# Editing a minibinder against a JAB domain-containing protein

The binder covers a varied surface on its target, a JAB domain-containing protein: a helix with exposed nonpolar and basic side chains, a neighbouring patch of tryptophan, leucine and methionine, and an acidic stretch around two strands. Every structure here is predicted, and every effect is a computed estimate of interface quality rather than a measurement.

Target sequence: MGGSWPEQLVIDRRALTVLEAIVRAAHPQEGCALLIGPIPTGHADHRWRITTAWPCLNVWEPEPERHRRFALDPREQLQAQKWARSRGLSVIGAAHSHPTSAAVPSALDLELAMPPTVLLIASGLHQELRGWWLTETGDGTAAEPLPLASDDEARPGGLGD

Starting minibinder, 73 residues: MRIPLDDNEEVEIIEFKSSKEKSIRKIRRFVRKYLKERGIPPSKLSKDFLIGAKPNYDPDSDEFSYSVGVVIR

Predicted complex (target, then binder):
Amino acid sequence: MGGSWPEQLVIDRRALTVLEAIVRAAHPQEGCALLIGPIPTGHADHRWRITTAWPCLNVWEPEPERHRRFALDPREQLQAQKWARSRGLSVIGAAHSHPTSAAVPSALDLELAMPPTVLLIASGLHQELRGWWLTETGDGTAAEPLPLASDDEARPGGLGD
Amino acid sequence: MRIPLDDNEEVEIIEFKSSKEKSIRKIRRFVRKYLKERGIPPSKLSKDFLIGAKPNYDPDSDEFSYSVGVVIR
Repeated sequence: MGGSWPEQLVIDRRALTVLEAIVRAAHPQEGCALLIGPIPTGHADHRWRITTAWPCLNVWEPEPERHRRFALDPREQLQAQKWARSRGLSVIGAAHSHPTSAAVPSALDLELAMPPTVLLIASGLHQELRGWWLTETGDGTAAEPLPLASDDEARPGGLGD
Repeated sequence: MRIPLDDNEEVEIIEFKSSKEKSIRKIRRFVRKYLKERGIPPSKLSKDFLIGAKPNYDPDSDEFSYSVGVVIR
């Protein structure tokens, strides 16, 4: 993401539907997916779009901890990268669910993230999906809230009504 | 074994063990050293050369292992 950053995320309705299905199917384990969208171009393009939620299996070991931890197989990461590049798209981040906690990155989420990157977290506790922008700092990884909207949604109190 | 990502880049999966949990920063450092020792200089690696890291923990041995995807130019 050579020197660009997002200030807002917009997720296509179809990608959101797939992400929601992934989370439901994994419950009570953490569900996970890769997020794919157009390659951000230029420094003025701060509204990033997610067009595909790439389903991934949670392969964390040991299995009993998958309700609070997740891991992706690097071979699946490779397949998603190949798919995206063949279509002029990029893997811009990842999503996972917190079945029983808030949609906030855990300490482990921050330690294992590969910043800079987008992170979506779906909370089973609060029934919400939140976006985050993760960056490297001198002390590790910082997370900043990142507004998230669907491409077909008019949110109460949102921009432009 | 290297797998093509596109015409310009390939991916290698690297597996290693650790007695302690590693952050992504420590994993990057290990991988750079690992590859340099095997004749792949840092110039062959982009800034964002990791495309995935799968940690595993074995509670019987109290040992971590990592499977990571590395992009090489």

In the starting model, the binder's I3, L5, V11 and I51 gather around L78 of the target helix, and its D6 and E9 form salt bridges with target R85. The binder's third strand runs past target V59, W60 and E61, while its first helix reaches target L112, M114 and E136.

Each mutant is built from and compared with the parent sequence, meaning the best design up to that point.

## The M114 patch and the target helix

In silico, the L50F mutant's affinity falls far below that of the parent sequence. Binder L50 lies in a loop and only grazes target M114. With phenylalanine there, the binder cannot be placed reliably on the target, so there are no new contacts to read. The rigid ring may be too bulky for this site.

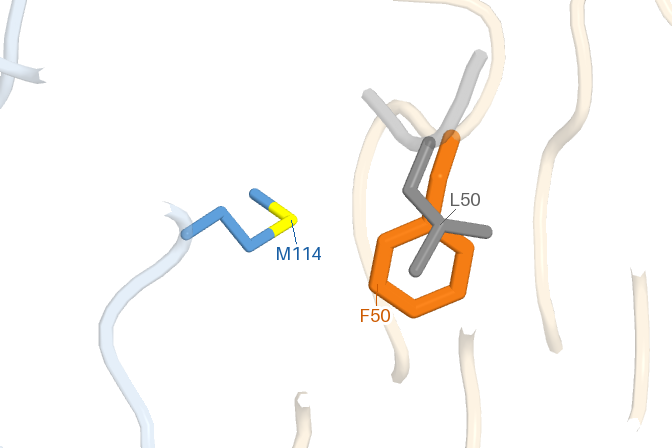
L50F beside target M114, with the old side chain in gray, the new one in orange and the target in blue. The close-ups each come from a single predicted structure, whose polar contacts are dashed; the text counts only contacts that most of the models share.

Within the binder's first helix, the I24A edit decreases predicted affinity. I24 rests against target L112 and M114 and shares a backbone hydrogen bond with target E111. Alanine keeps the bond but gives up the packing, which probably explains the decline. Elsewhere, binder L50 settles against M114, and binder R28 loses its salt bridge to target E136.

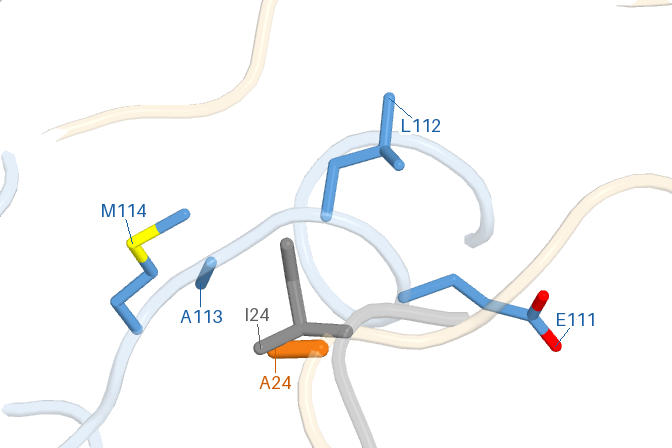
I24A with target E111, L112, A113 and M114.

Introduce V11M and the result is a steep decline in predicted binding. V11, on the binder's second strand, is part of the cluster around target L78, and the mutant yields no trustworthy model of the complex. Valine's short, β-branched side chain suits a strand, and a longer, more flexible methionine may disrupt the cluster.

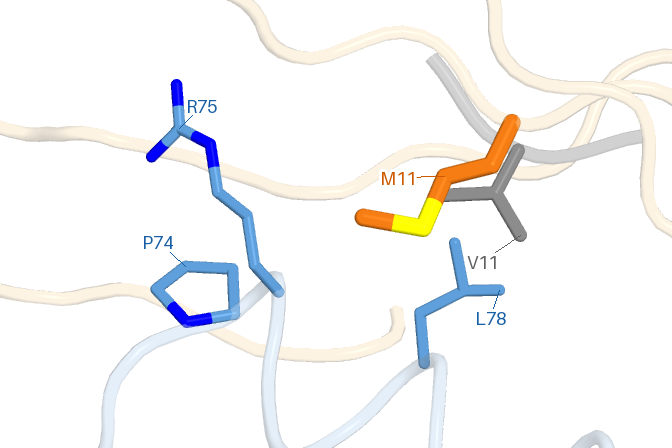
V11M facing target P74, R75 and L78.

## Along the binder's third strand and nearby loop

Modelled binding of the target improves after N56S. Both asparagine and serine lie against target E61 from the third strand. Elsewhere, binder E21 gains a salt bridge to target R69, while the R28 bridge to target E136 and the backbone hydrogen bond from binder I51 to target Q77 disappear. The smaller side chain may let the binder seat differently, though these mixed changes give no clear cause. N56S is carried forward.

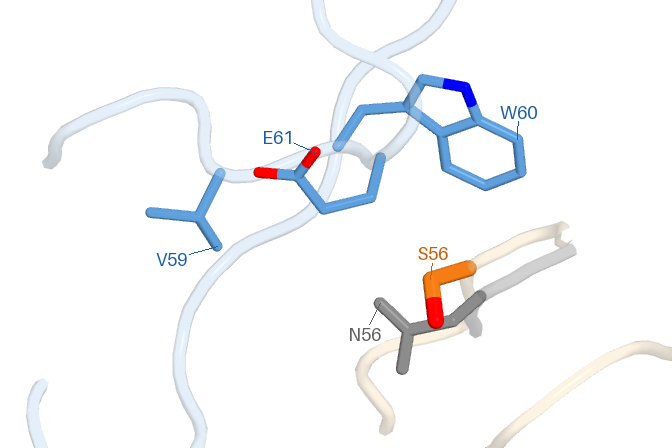
N56S alongside target V59, W60 and E61.

Versus the parent sequence, A53I is predicted to bind worse. A53, also on the third strand, makes only glancing contact with target L72 and M114. Isoleucine presses against M114, but binder E21 loses its bridge to target R69, and binder I24 leaves target L112. The added bulk seems to gain local contact at the expense of the surrounding fit.

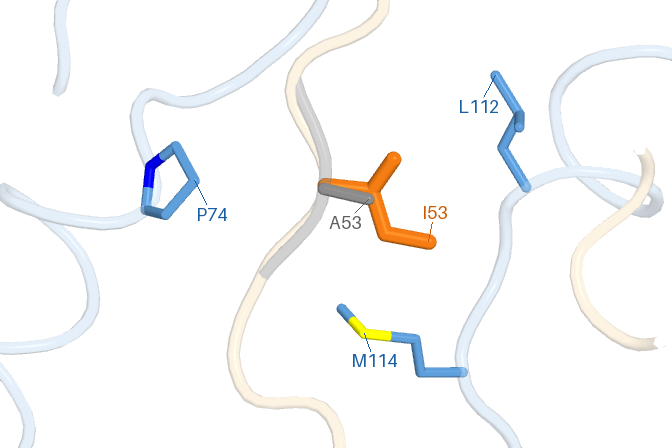
A53I with target P74, L112 and M114.

The L50I mutant's computed affinity improves over the parent sequence. Where leucine only brushes target M114, isoleucine packs against it, and the salt bridge from binder R28 to target E136 returns. The two side chains are the same size, so, taken with L50F, this suggests that the loop benefits from branching near the backbone rather than added volume. L50I joins N56S in the parent sequence.

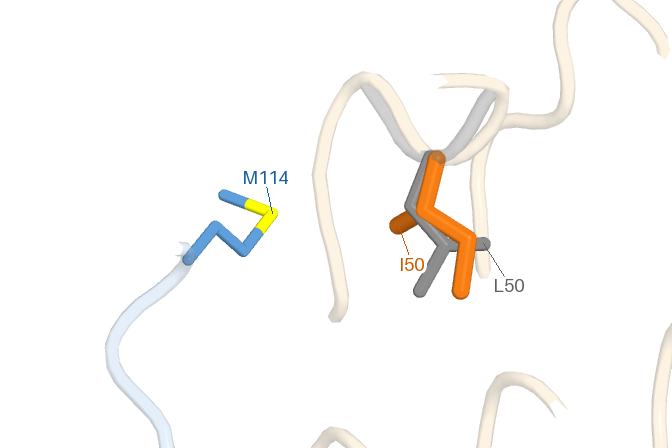
L50I next to target M114.

Within the binder, the L45I edit sharply decreases predicted affinity. Neither residue at this loop position keeps a consistent contact with the target, so the interface offers no explanation. An effect on the binder's own fold is one possibility.

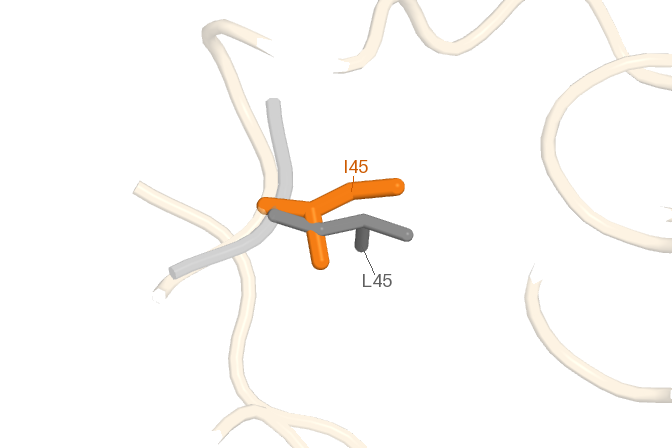
L45I, with no target residue near enough to be drawn.

Introduce P55V and modelled binding drops a long way. P55 sits on the third strand against target W60, whereas the valine mutant finds no dependable placement. Proline rings often pack well on aromatic side chains and also restrict the backbone, and valine may fail to replace either role.

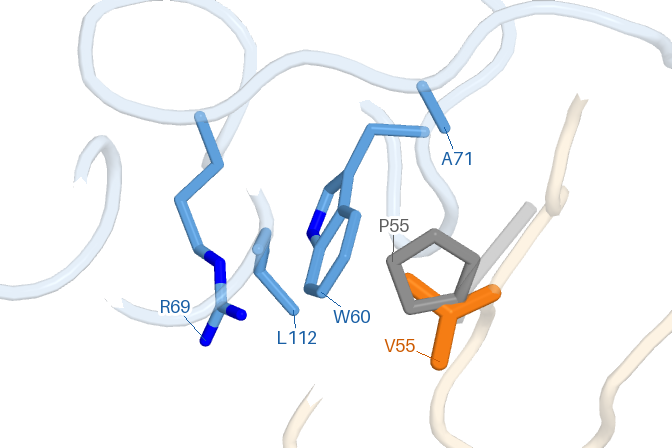
P55V with target W60, R69, A71 and L112.

## The sheet over target P74 and L78

Predicted binding deteriorates severely after G69A. G69, on the binder's fourth strand, lies at the very edge of contact with target P74, and the mutant's position on the target is too uncertain to interpret. There may be no room for even a methyl group, or the strand may need glycine's backbone freedom.

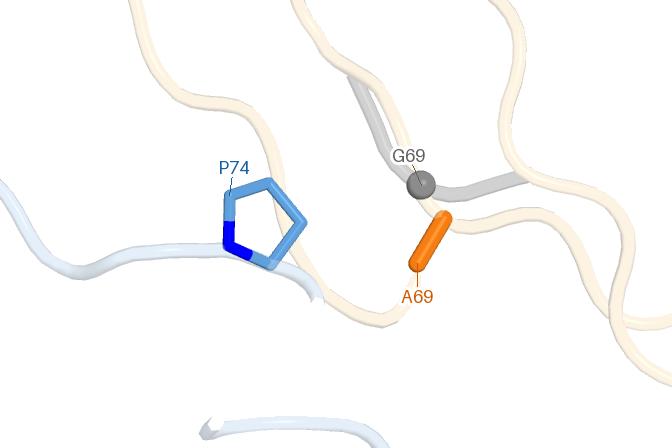
G69A near target P74.

Versus the parent sequence, V11W is expected to bind far worse. Tryptophan still meets target L78, as valine does, but binder I3 loses its contact with L78 and binder L5 loses target Q81. The large ring plausibly pushes the first strand away from the helix. Together with V11M, this points to a size limit at position 11.

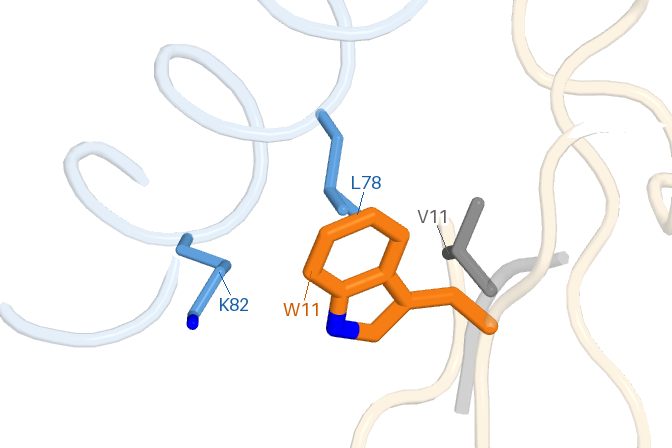
V11W with target L78 and K82.

In silico, the I13F mutant's affinity improves over the parent sequence. From the second strand, I13 covers target P74 and R75. Phenylalanine keeps both and extends to L78, and the backbone hydrogen bond from binder I51 to target Q77 reappears. This position apparently has room for a flat ring to cover more of the helix. The parent sequence becomes I13F+L50I+N56S.

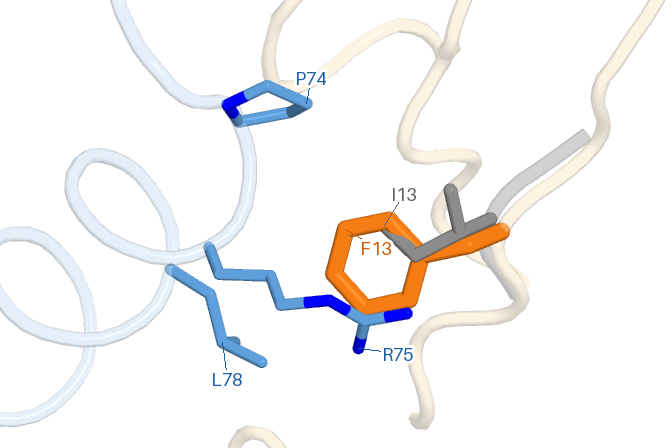
I13F against target P74, R75 and L78.

## The binder's third strand and first helix

The K54A edit leaves predicted affinity essentially unchanged. On the binder's third strand, K54 lies across target V59 and P74, while alanine just skims A71, L72 and P74. Binder I51 also loses its hydrogen bond to target Q77. The lysine's contacts appear to add little on balance, but with no gain from the edit, K54 stays.

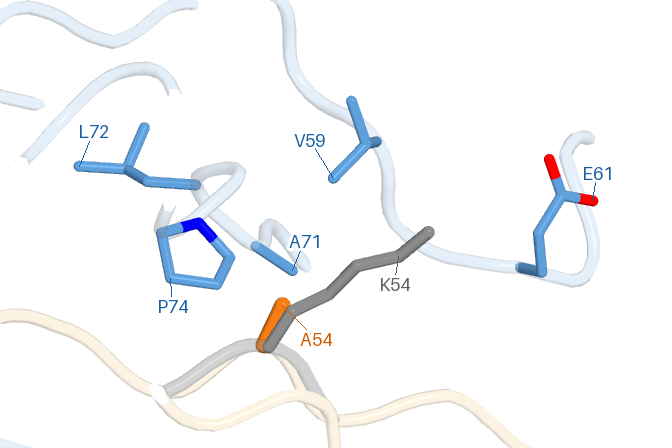
K54A among target V59, E61, A71, L72 and P74.

Introduce A53I into the current parent sequence and predicted binding declines. Alanine lightly touches target L72 and Q77, and isoleucine adds only a faint contact with P74. Binder R25 gains hydrogen bonds to the backbone of target T137 and G138, and binder K54 pairs with target E61. However, binder I51 loses its bond to Q77 and binder Y57 leaves target W60. Declines in two backgrounds suggest that isoleucine here disturbs how the strand sits.

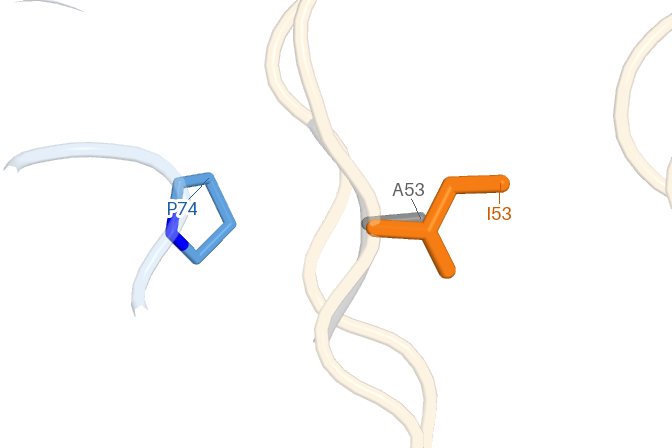
A53I near target P74.

Computed binding remains comparable after I51L. This third-strand residue keeps its backbone hydrogen bond to target Q77 and its packing with Q77 and L78, though it no longer reaches Q81. Binder R25 trades contact with target G140 for a hydrogen bond to the T137 backbone. Either aliphatic side chain seems adequate, and the parent sequence retains I51.

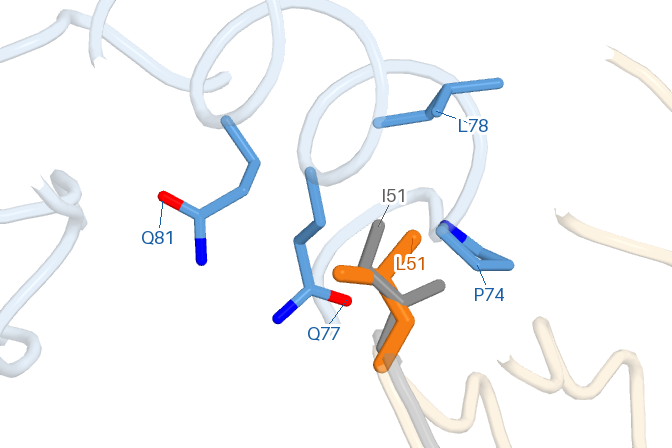
I51L with target P74, Q77, L78 and Q81.

Versus the parent sequence, R28T binds worse in the model. R28 reaches from the first helix to form a salt bridge with target E136, while the short, neutral threonine has no lasting target contact. New interactions from binder R25 to the target T137 and G138 backbone, and from binder K54 to target E61, do not compensate. The lost charge pair is a likely cause, although the I51 bond to target Q77 and the Y57 contact with target W60 also vanish.

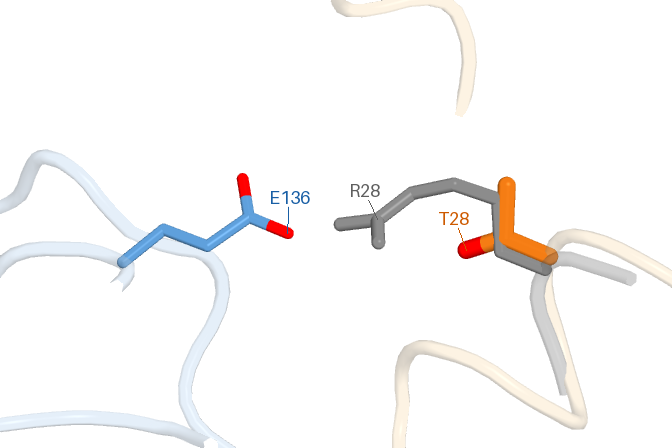
R28T opposite target E136.

The P55I mutant's computed affinity declines steeply relative to the parent sequence. Isoleucine keeps proline's contact with target W60 and adds L112, yet along the same strand, binder I51 loses both its hydrogen bond and its packing with target Q77. Alongside P55V, this suggests that proline's shape or backbone constraint matters more than extra nonpolar surface.

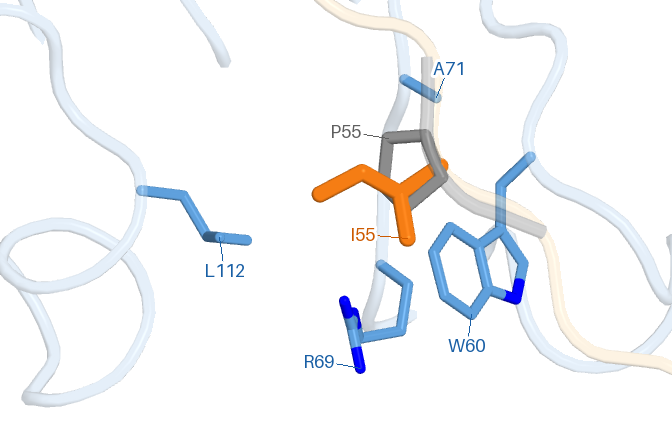
P55I with target W60, R69, A71 and L112.

Within the binder, the S56R edit decreases expected affinity. Arginine lies against target E61, as serine does, and adds a salt bridge to it. Meanwhile, binder I51 no longer bonds to or packs against target Q77. An exposed charge pair may be worth less than a well-seated strand, which fits serine outperforming both larger residues tried here.

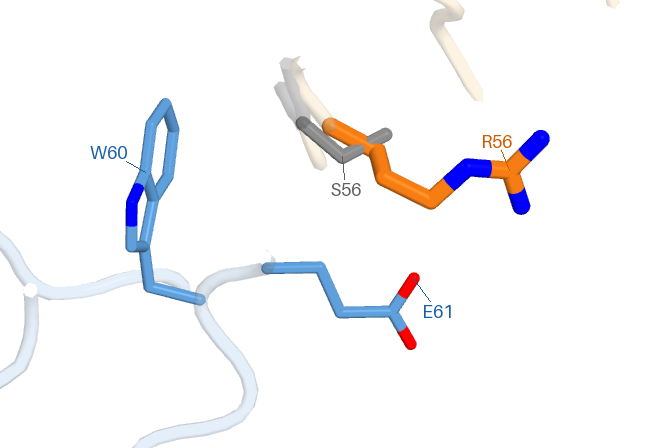
S56R beside target W60 and E61.

## What this surface asks of a binder

The best design overall is I13F+L50I+N56S. It is predicted to bind far better than the starting design, and its interface is modelled with confidence.

Final sequence: MRIPLDDNEEVEFIEFKSSKEKSIRKIRRFVRKYLKERGIPPSKLSKDFIIGAKPSYDPDSDEFSYSVGVVIR

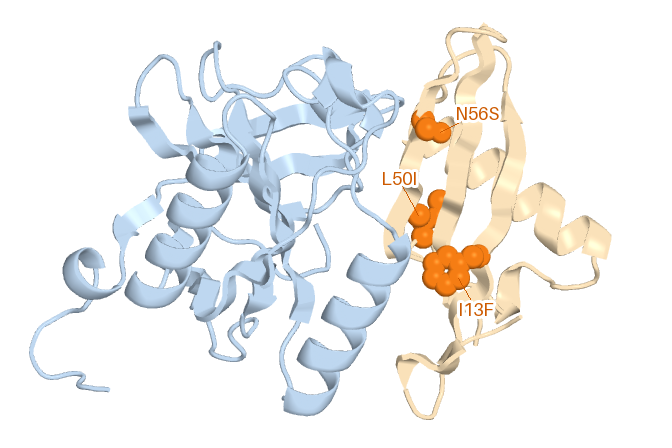
The whole final complex, with the target in pale blue, the binder in pale orange and the side chains changed by I13F+L50I+N56S as orange spheres.

The predictions favor closely fitted nonpolar cover for target P74 and L78: an aromatic ring at binder position 13, a compact valine at 11, and isoleucine or leucine at 51. Around target L112 and M114 they favor isoleucine at binder positions 24 and 50. Near target W60 and E61, they prefer proline at 55 and a small serine at 56.

Among charged binder residues, R28 appears worth keeping opposite target E136, whereas K54 can give way to alanine. The final model also pairs binder D6 and E9 with target R85, and binder E21 with target R69, though no mutant tests these directly.

The predictions argue against larger side chains at binder positions 11, 50, 53, 56 and 69, against shortening I24 or R28, and against replacing P55. Even L45, with no stable target contact, is best left as leucine. Overall, they favor added contact only where the neighbouring strands and helix can keep their own fit.